Biochemist: The target is the Phage-Barnase-EndoU-ColicinE5/D-RelE like nuclease 3 domain-containing protein from the DPANN group.

Target sequence: MGIIFEVIDKINRKIHLSMERWSHIRQHHPNVEYSEEVRETLLHPDKIIMDEREGVENCFKYFKHKNQKSRFLKVVVRFLNTNGFVLSAHFVRDIR

Starting nanobody, numbered sequentially along the chain: EVQLVESGGGLVQAGGSLRLSCVASGITLSKHFMAWYRQPPGNERDWVATIYKDRTGYADSVKGRFTVSRDNAKNTLYLQMNSLEPEDTATYYCWDRQDNIWGQGTLVTVSS

Computed backbone of the complex, before any changes:
């Protein structure tokens, strides 16, 4: 099982991005160019919206230098207790 | 606009207790992932406790001594601090994690 990164968020929870999930993100959302964009969103989100799905959080961060209209990276994380993993990430125009 | 206002800080002797309050406006606290942080003099801010719905979490250094709670009718977050130690001396902050909004803090000084 390959891991691109593991971070500890501001409330002391582990979150990892697997190679499998990163490949999925790259395939479906090629404008998410760097896994570091995902990592930065987890560490320094501008806003977090709790998802209807239990244990799922949507983290958003603005990337002002992206050459595109959709500049908020939305990172979807699923937590099982204090362990989380990235489900997906893609850019959106607005935080919803 | 979201505002968080902490209160209840002060000077307390080691072994004592203190209850901090964080009154919120512009949000409904029961719907938000809220946290307490503290900044000891000359140090970085450290996470203390979290509360979301019926779930709570605590830093190891305060577990068993501190309790986070919420009064939904008053839209107020609390931190009950028992068995205080000089190392608990810090400015305590209320944090709305979802909106990334901080209060201005309330100072707790624990004397030996």
């Amino acid at each position: 099982m390959g891991i691109i990164f593991e971070v500890i968020d501001k409330i002391n929870r582990k979150i990892h991005l697997s190679m499998e999930r990163w490949s999925h993100i790259r395939q479906h959302h090629p404008n998410v160019e760097y896994s570091e964009e995902v990592r930065e969103t987890l560490l320094h989100p501008d806003k977090i919206i709790m998802d209807e799905r239990e244990g799922v959080e949507n983290c958003f961060k603005y990337f002002k230098h992206k050459n595109q209209k959709s500049r908020f990276l939305k990172v979807v994380v699923r937590f099982l207790n204090t362990n989380g993993f990235v489900l997906s990430a893609h850019f959106v125009r607005d935080i919803r | 606009e979201v505002q968080l206002v902490e209160s209840g800080g002060g000077l307390v002797q080691a072994g004592g207790s203190l209850r901090l309050s964080c009154v919120a406006s512009g949000i409904t606290l029961s719907k938000h992932f809220m946290a307490w942080y503290r900044q000891p003099p000359g140090n970085e801010r450290d996470w203390v406790a979290t509360i979301y719905k019926d779930r709570t979490g605590y830093a190891d250094s305060v577990k068993g001594r501190f309790t986070v709670s919420r009064d939904n009718a008053k839209n107020t977050l609390y931190l009950q601090m028992n068995s205080l130690e000089p190392e608990d001396t810090a400015t305590y902050y209320c944090w709305d994690r979802q909106d990334n909004i901080w209060g201005q803090g309330t100072l707790v000084t624990v004397s030996s």

Structural biologist: Every structure and outcome here is computed, not measured.

Biochemist: If I introduce T50Y, R55Y, R97L and D99K into the nanobody, does predicted binding go down?

Structural biologist: Yes, it drops sharply. In the parent sequence, Thr50 rests on the target's Ile11, while Arg55, Arg97 and Asp99 form salt bridges with its Glu54, Glu57 and Lys47, respectively. The swaps remove all those charge pairs, and the mutant has no reliable pose. No single swap can be blamed.

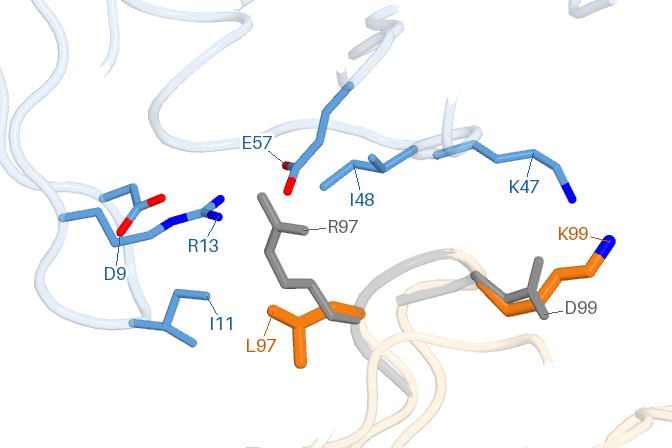
R97L and D99K overlaid on the earlier pose near target Ile11, Lys47 and Glu57, with old side chains gray, new ones orange and target residues blue. Each close-up shows one of several predicted models, with close polar atoms joined by dashes; the text counts only contacts that most of the models share.

Biochemist: Does R97W make a weaker binder?

Structural biologist: Yes, much weaker in the prediction. Besides pairing with Glu57, this CDR3 arginine lies against the target's Ile11 and Ile48, near the like-charged Arg13. Tryptophan trades charge for bulk, but its placement in this mutant is uncertain.

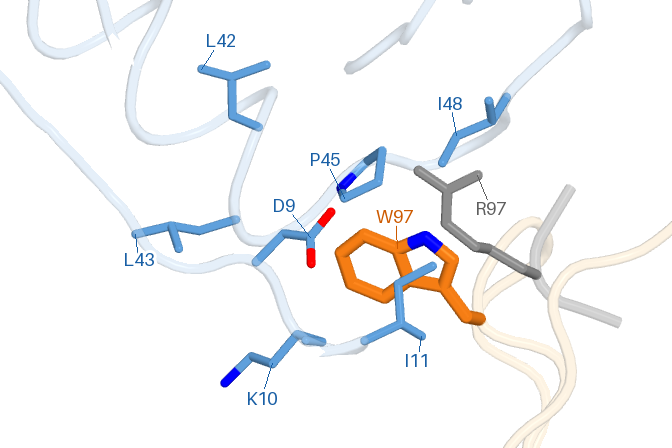
R97W near target Lys10, Ile11, Pro45 and Ile48.

Biochemist: True or false: the mutant with F33M, T50W, R55Y and D99N binds less tightly than the parent sequence.

Structural biologist: True, as modelled, and no dependable pose emerges. It gives up the CDR1 Phe33 ring on the target's Ile11 and Met50, adds bulk beside Ile11, and removes the charges facing Glu54 and Lys47. Any of these could contribute.

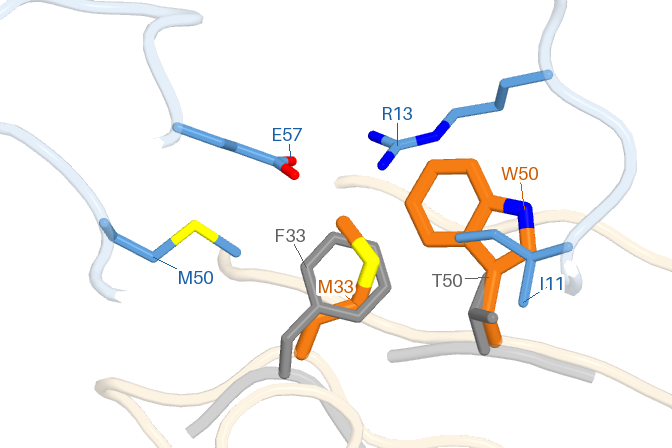
F33M and T50W near target Ile11, Arg13, Met50 and Glu57.

Biochemist: Does R97V compromise recognition of the target?

Structural biologist: Yes, predicted recognition suffers. Valine cannot pair with Glu57 and may be too short to compensate by packing, though the pose is too uncertain to tell.

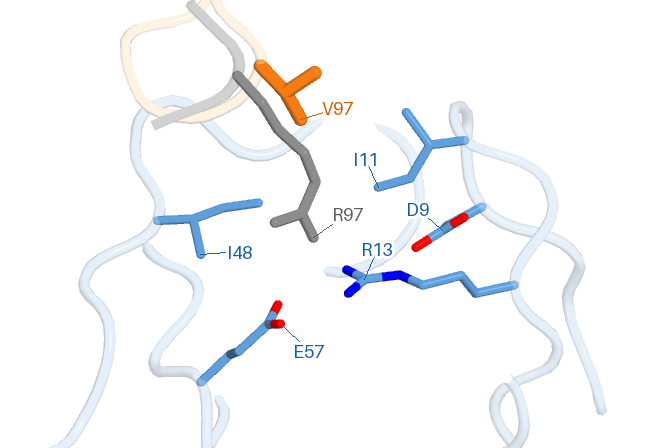
R97V near target Ile11, Ile48 and Glu57.

Biochemist: So if I introduce A35V, does binding go down?

Structural biologist: No, predicted binding goes up substantially. Ala35 in CDR1 makes no consistent contact, whereas valine reaches the target's Ile11. Its extra methyl groups probably fill a gap beside that hydrophobic side chain. This becomes the parent sequence.

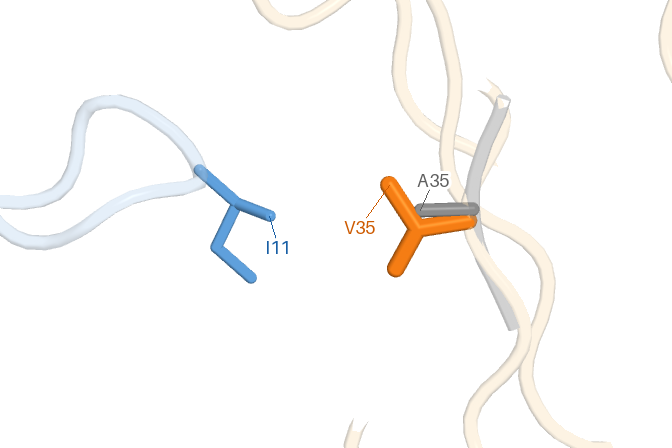
A35V beside target Ile11.

Biochemist: Does Q98N weaken the binder?

Structural biologist: No, it is predicted to strengthen it. Gln98 in CDR3 lies against the target's Ile48 and Met50, with a main-chain hydrogen bond to Ile48. Asparagine loses the packing but keeps that bond and adds another to the Ile48 backbone. The shorter amide seems better placed for this strand, and we carry it forward.

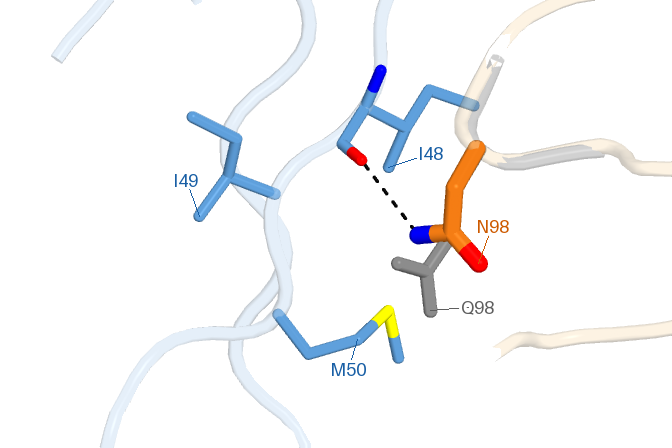
Q98N beside target Ile48, Ile49 and Met50.

Biochemist: True or false: the V35W mutant binds less tightly.

Structural biologist: True, far less tightly by the prediction, with no trustworthy pose. The space where valine meets Ile11 is presumably too small for an indole ring.

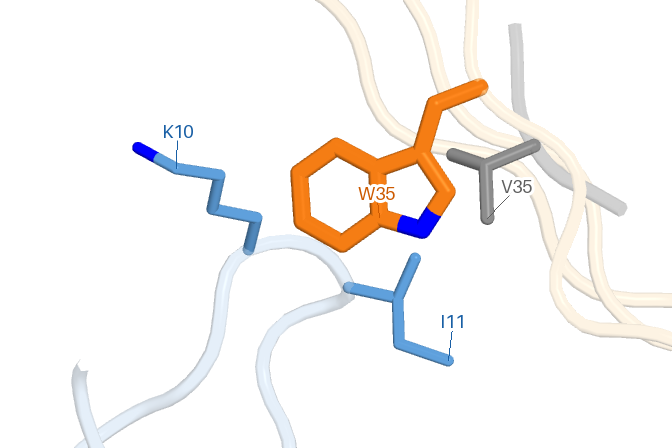
V35W near target Lys10 and Ile11.

Biochemist: Does R97G compromise recognition?

Structural biologist: Yes, severely in the model, which finds no convincing pose. Glycine offers nothing to replace arginine's contacts with Ile11, Ile48 and Glu57, and it may also loosen CDR3.

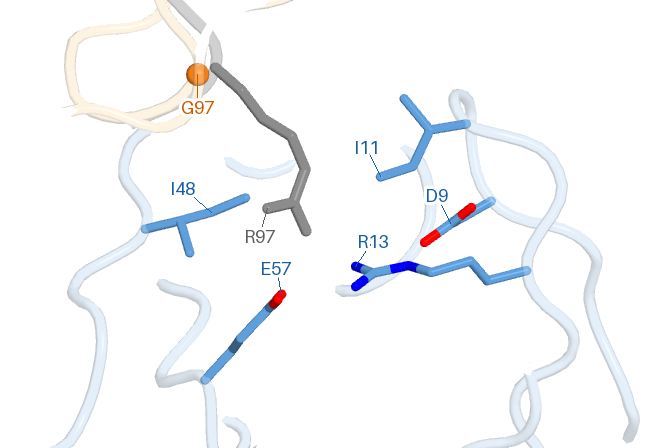
R97G overlaid on the earlier pose near target Ile11, Ile48 and Glu57.

Biochemist: If I introduce Y52L, does binding drop?

Structural biologist: Yes, computed binding drops. Tyr52 in CDR2 rests on the target's Met50, which leucine only grazes. The nanobody's Phe33 gains contact with Glu57 and its Arg97 pairs with Asp9, but Arg55 loses Glu54. The broad ring seems to cover methionine better.

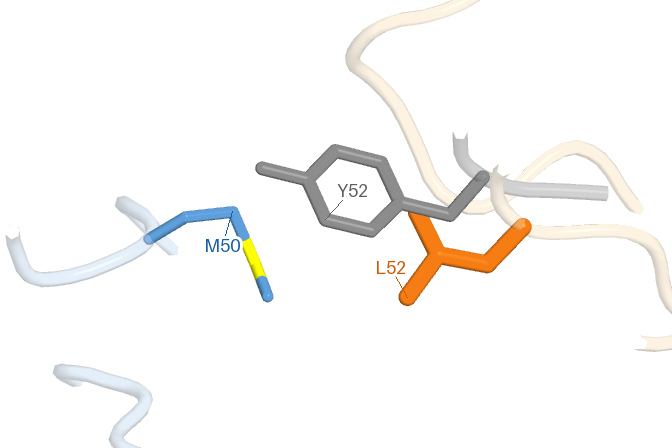
Y52L beside target Met50.

Biochemist: Do F33Y, V35M, R55K and D99E together make a weaker binder?

Structural biologist: Yes, the expected binding is much weaker, and the pose is unresolved. The charges facing Glu54 and Lys47 remain but change reach, while both side chains swapped beside Ile11 grow. Methionine might crowd the space valine fills, but it is not tested alone.

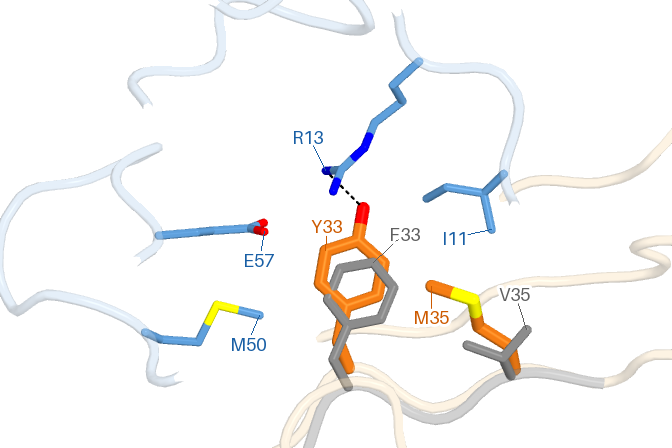
F33Y and V35M near target Ile11, Arg13, Met50 and Glu57.

Biochemist: True or false: the Y52D mutant binds less tightly than the parent sequence.

Structural biologist: True, with a large predicted loss. Like leucine, aspartate hardly reaches Met50. It also puts a charge by a nonpolar surface, which may explain the steeper fall.

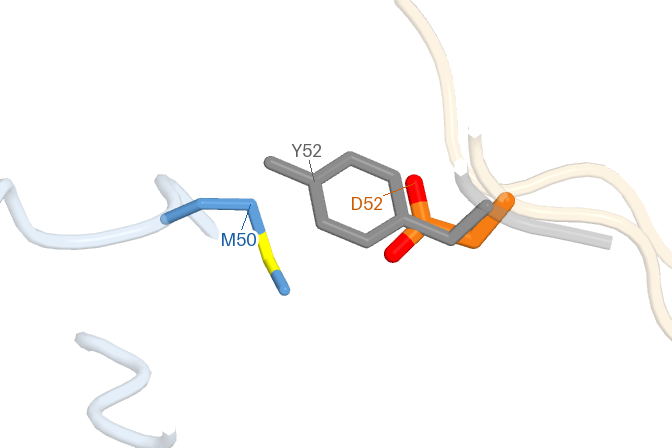
Y52D beside target Met50.

Biochemist: Does N98I compromise recognition?

Structural biologist: Yes, modelled recognition suffers badly. Isoleucine keeps the main-chain bond to Ile48 and touches Met50, but cannot make asparagine's extra hydrogen bond. As with glutamine, packing on Met50 appears a poor substitute.

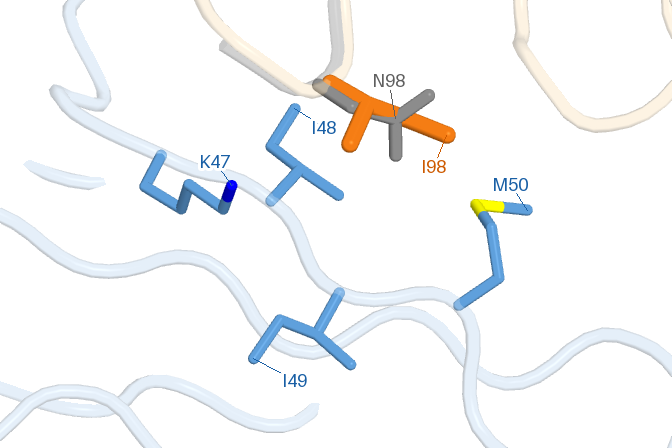
N98I near target Lys47, Ile48 and Met50.

Biochemist: So if I introduce R55H, does binding go down?

Structural biologist: Yes, it is predicted to fall. This CDR2 position loses its salt bridge to Glu54, and the nanobody's Thr50 slips off Ile11. Histidine makes no lasting contact in exchange, which probably accounts for the loss.

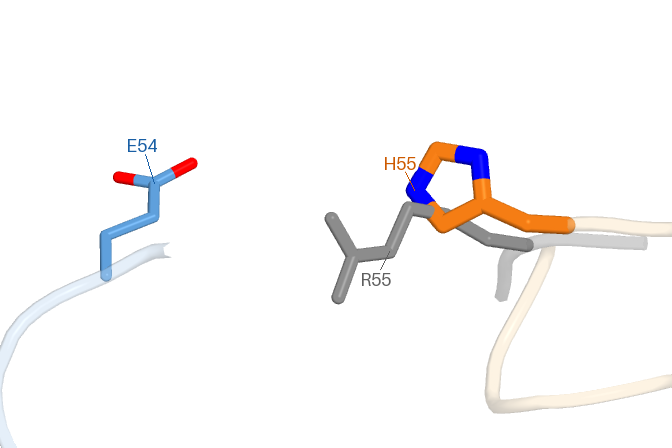
R55H near target Glu54.

Biochemist: Do F33Y, R55Y, R97W and N100M make a weaker binder?

Structural biologist: No, a stronger one in the prediction, and it becomes the parent sequence. Tyr33 keeps phenylalanine's contacts with Ile11 and Met50, adds packing on Glu57, and hydrogen-bonds to Arg13 and Glu57. Tyr55 gives up Glu54 and rests on the target's Thr82.

Trp97 loses the Glu57 salt bridge, removes a positive charge near Arg13, and spreads across Lys10, Ile11, Pro45 and Ile48. Met100 in CDR3 lies against Pro45 and Asp46, which asparagine only brushed. Thr50 loses its packing on Ile11.

R97W alone fares poorly in the starting sequence, so context matters. Perhaps Tyr33 takes over Glu57, freeing position 97 to pack, but Val35 and Asn98 are also present now, and no swap can claim the credit.

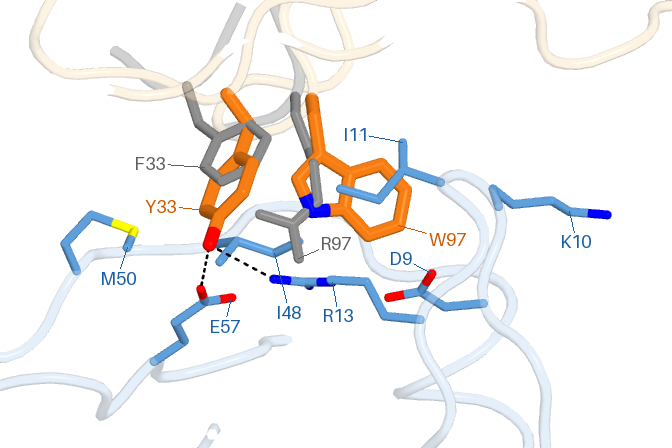
R97W and F33Y near target Lys10, Ile11, Arg13, Ile48, Met50 and Glu57.

Biochemist: True or false: the T50V mutant binds less tightly.

Structural biologist: True, according to the model. Threonine and valine both only skim Ile11 from CDR2, so the contacts do not explain the loss.

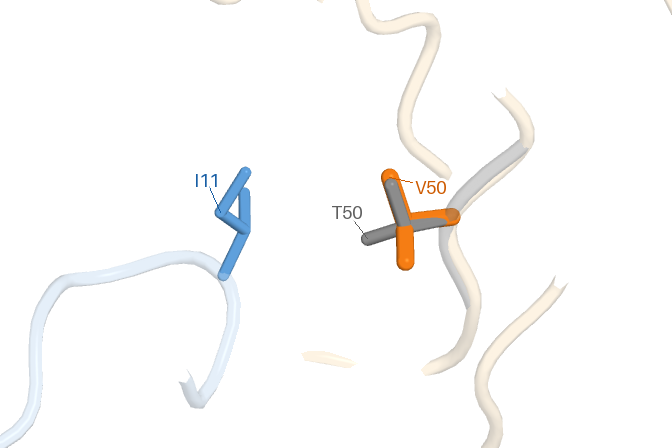
T50V near target Ile11.

Biochemist: Do Y33K, V35I, Y55S and D99W compromise recognition?

Structural biologist: Yes, predicted recognition falls steeply, leaving no credible pose. The mutant removes the rings on Ile11 and Thr82, enlarges Val35, and takes away Lys47's acidic partner. These effects cannot be separated.

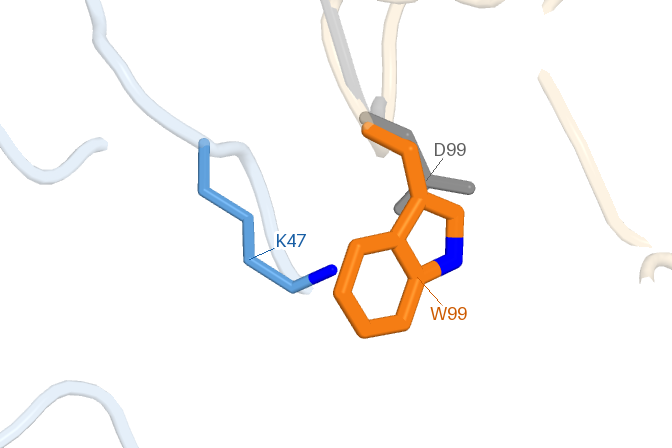
D99W overlaid on the earlier pose near target Lys47.

Biochemist: Which design is best overall?

Structural biologist: The one carrying F33Y, A35V, R55Y, R97W, Q98N and N100M. It is predicted to bind far better than the start, with a confidently modelled interface.

Final sequence: EVQLVESGGGLVQAGGSLRLSCVASGITLSKHYMVWYRQPPGNERDWVATIYKDYTGYADSVKGRFTVSRDNAKNTLYLQMNSLEPEDTATYYCWDWNDMIWGQGTLVTVSS

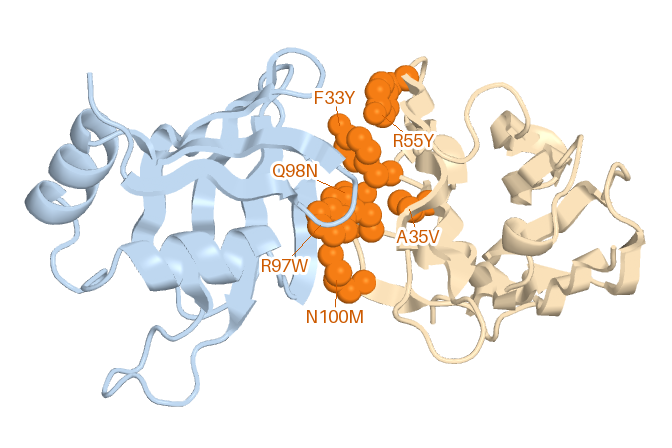
The whole final complex, with the target pale blue, the nanobody pale orange and the side chains that differ from the start as orange spheres.

Biochemist: What does this target want from a binder?

Structural biologist: The predictions favor close hydrophobic packing around its Lys10 and Ile11. The nanobody supplies that through Tyr33, Val35, Trp95, Trp97 and the framework residues Tyr37 and Trp47, with Tyr37 also hydrogen-bonding to the Lys10 backbone.

Along the target's strand, they favor a short amide at nanobody position 98 for the Ile48 backbone and an aromatic ring at 52 for Met50. Asp99 pairs with Lys47 in the best design, though it is never swapped alone. Tyr33, Tyr55, Trp97 and Met100 are favored as a set, adding hydrogen bonds to Arg13 and Glu57 and packing on Thr82, Pro45 and Asp46.

The predictions argue against tryptophan at 35, valine at 50, leucine or aspartate at 52, and isoleucine at 98. They also discourage shrinking position 97, or giving up the salt bridges at 55 and 97 without new contacts to replace them.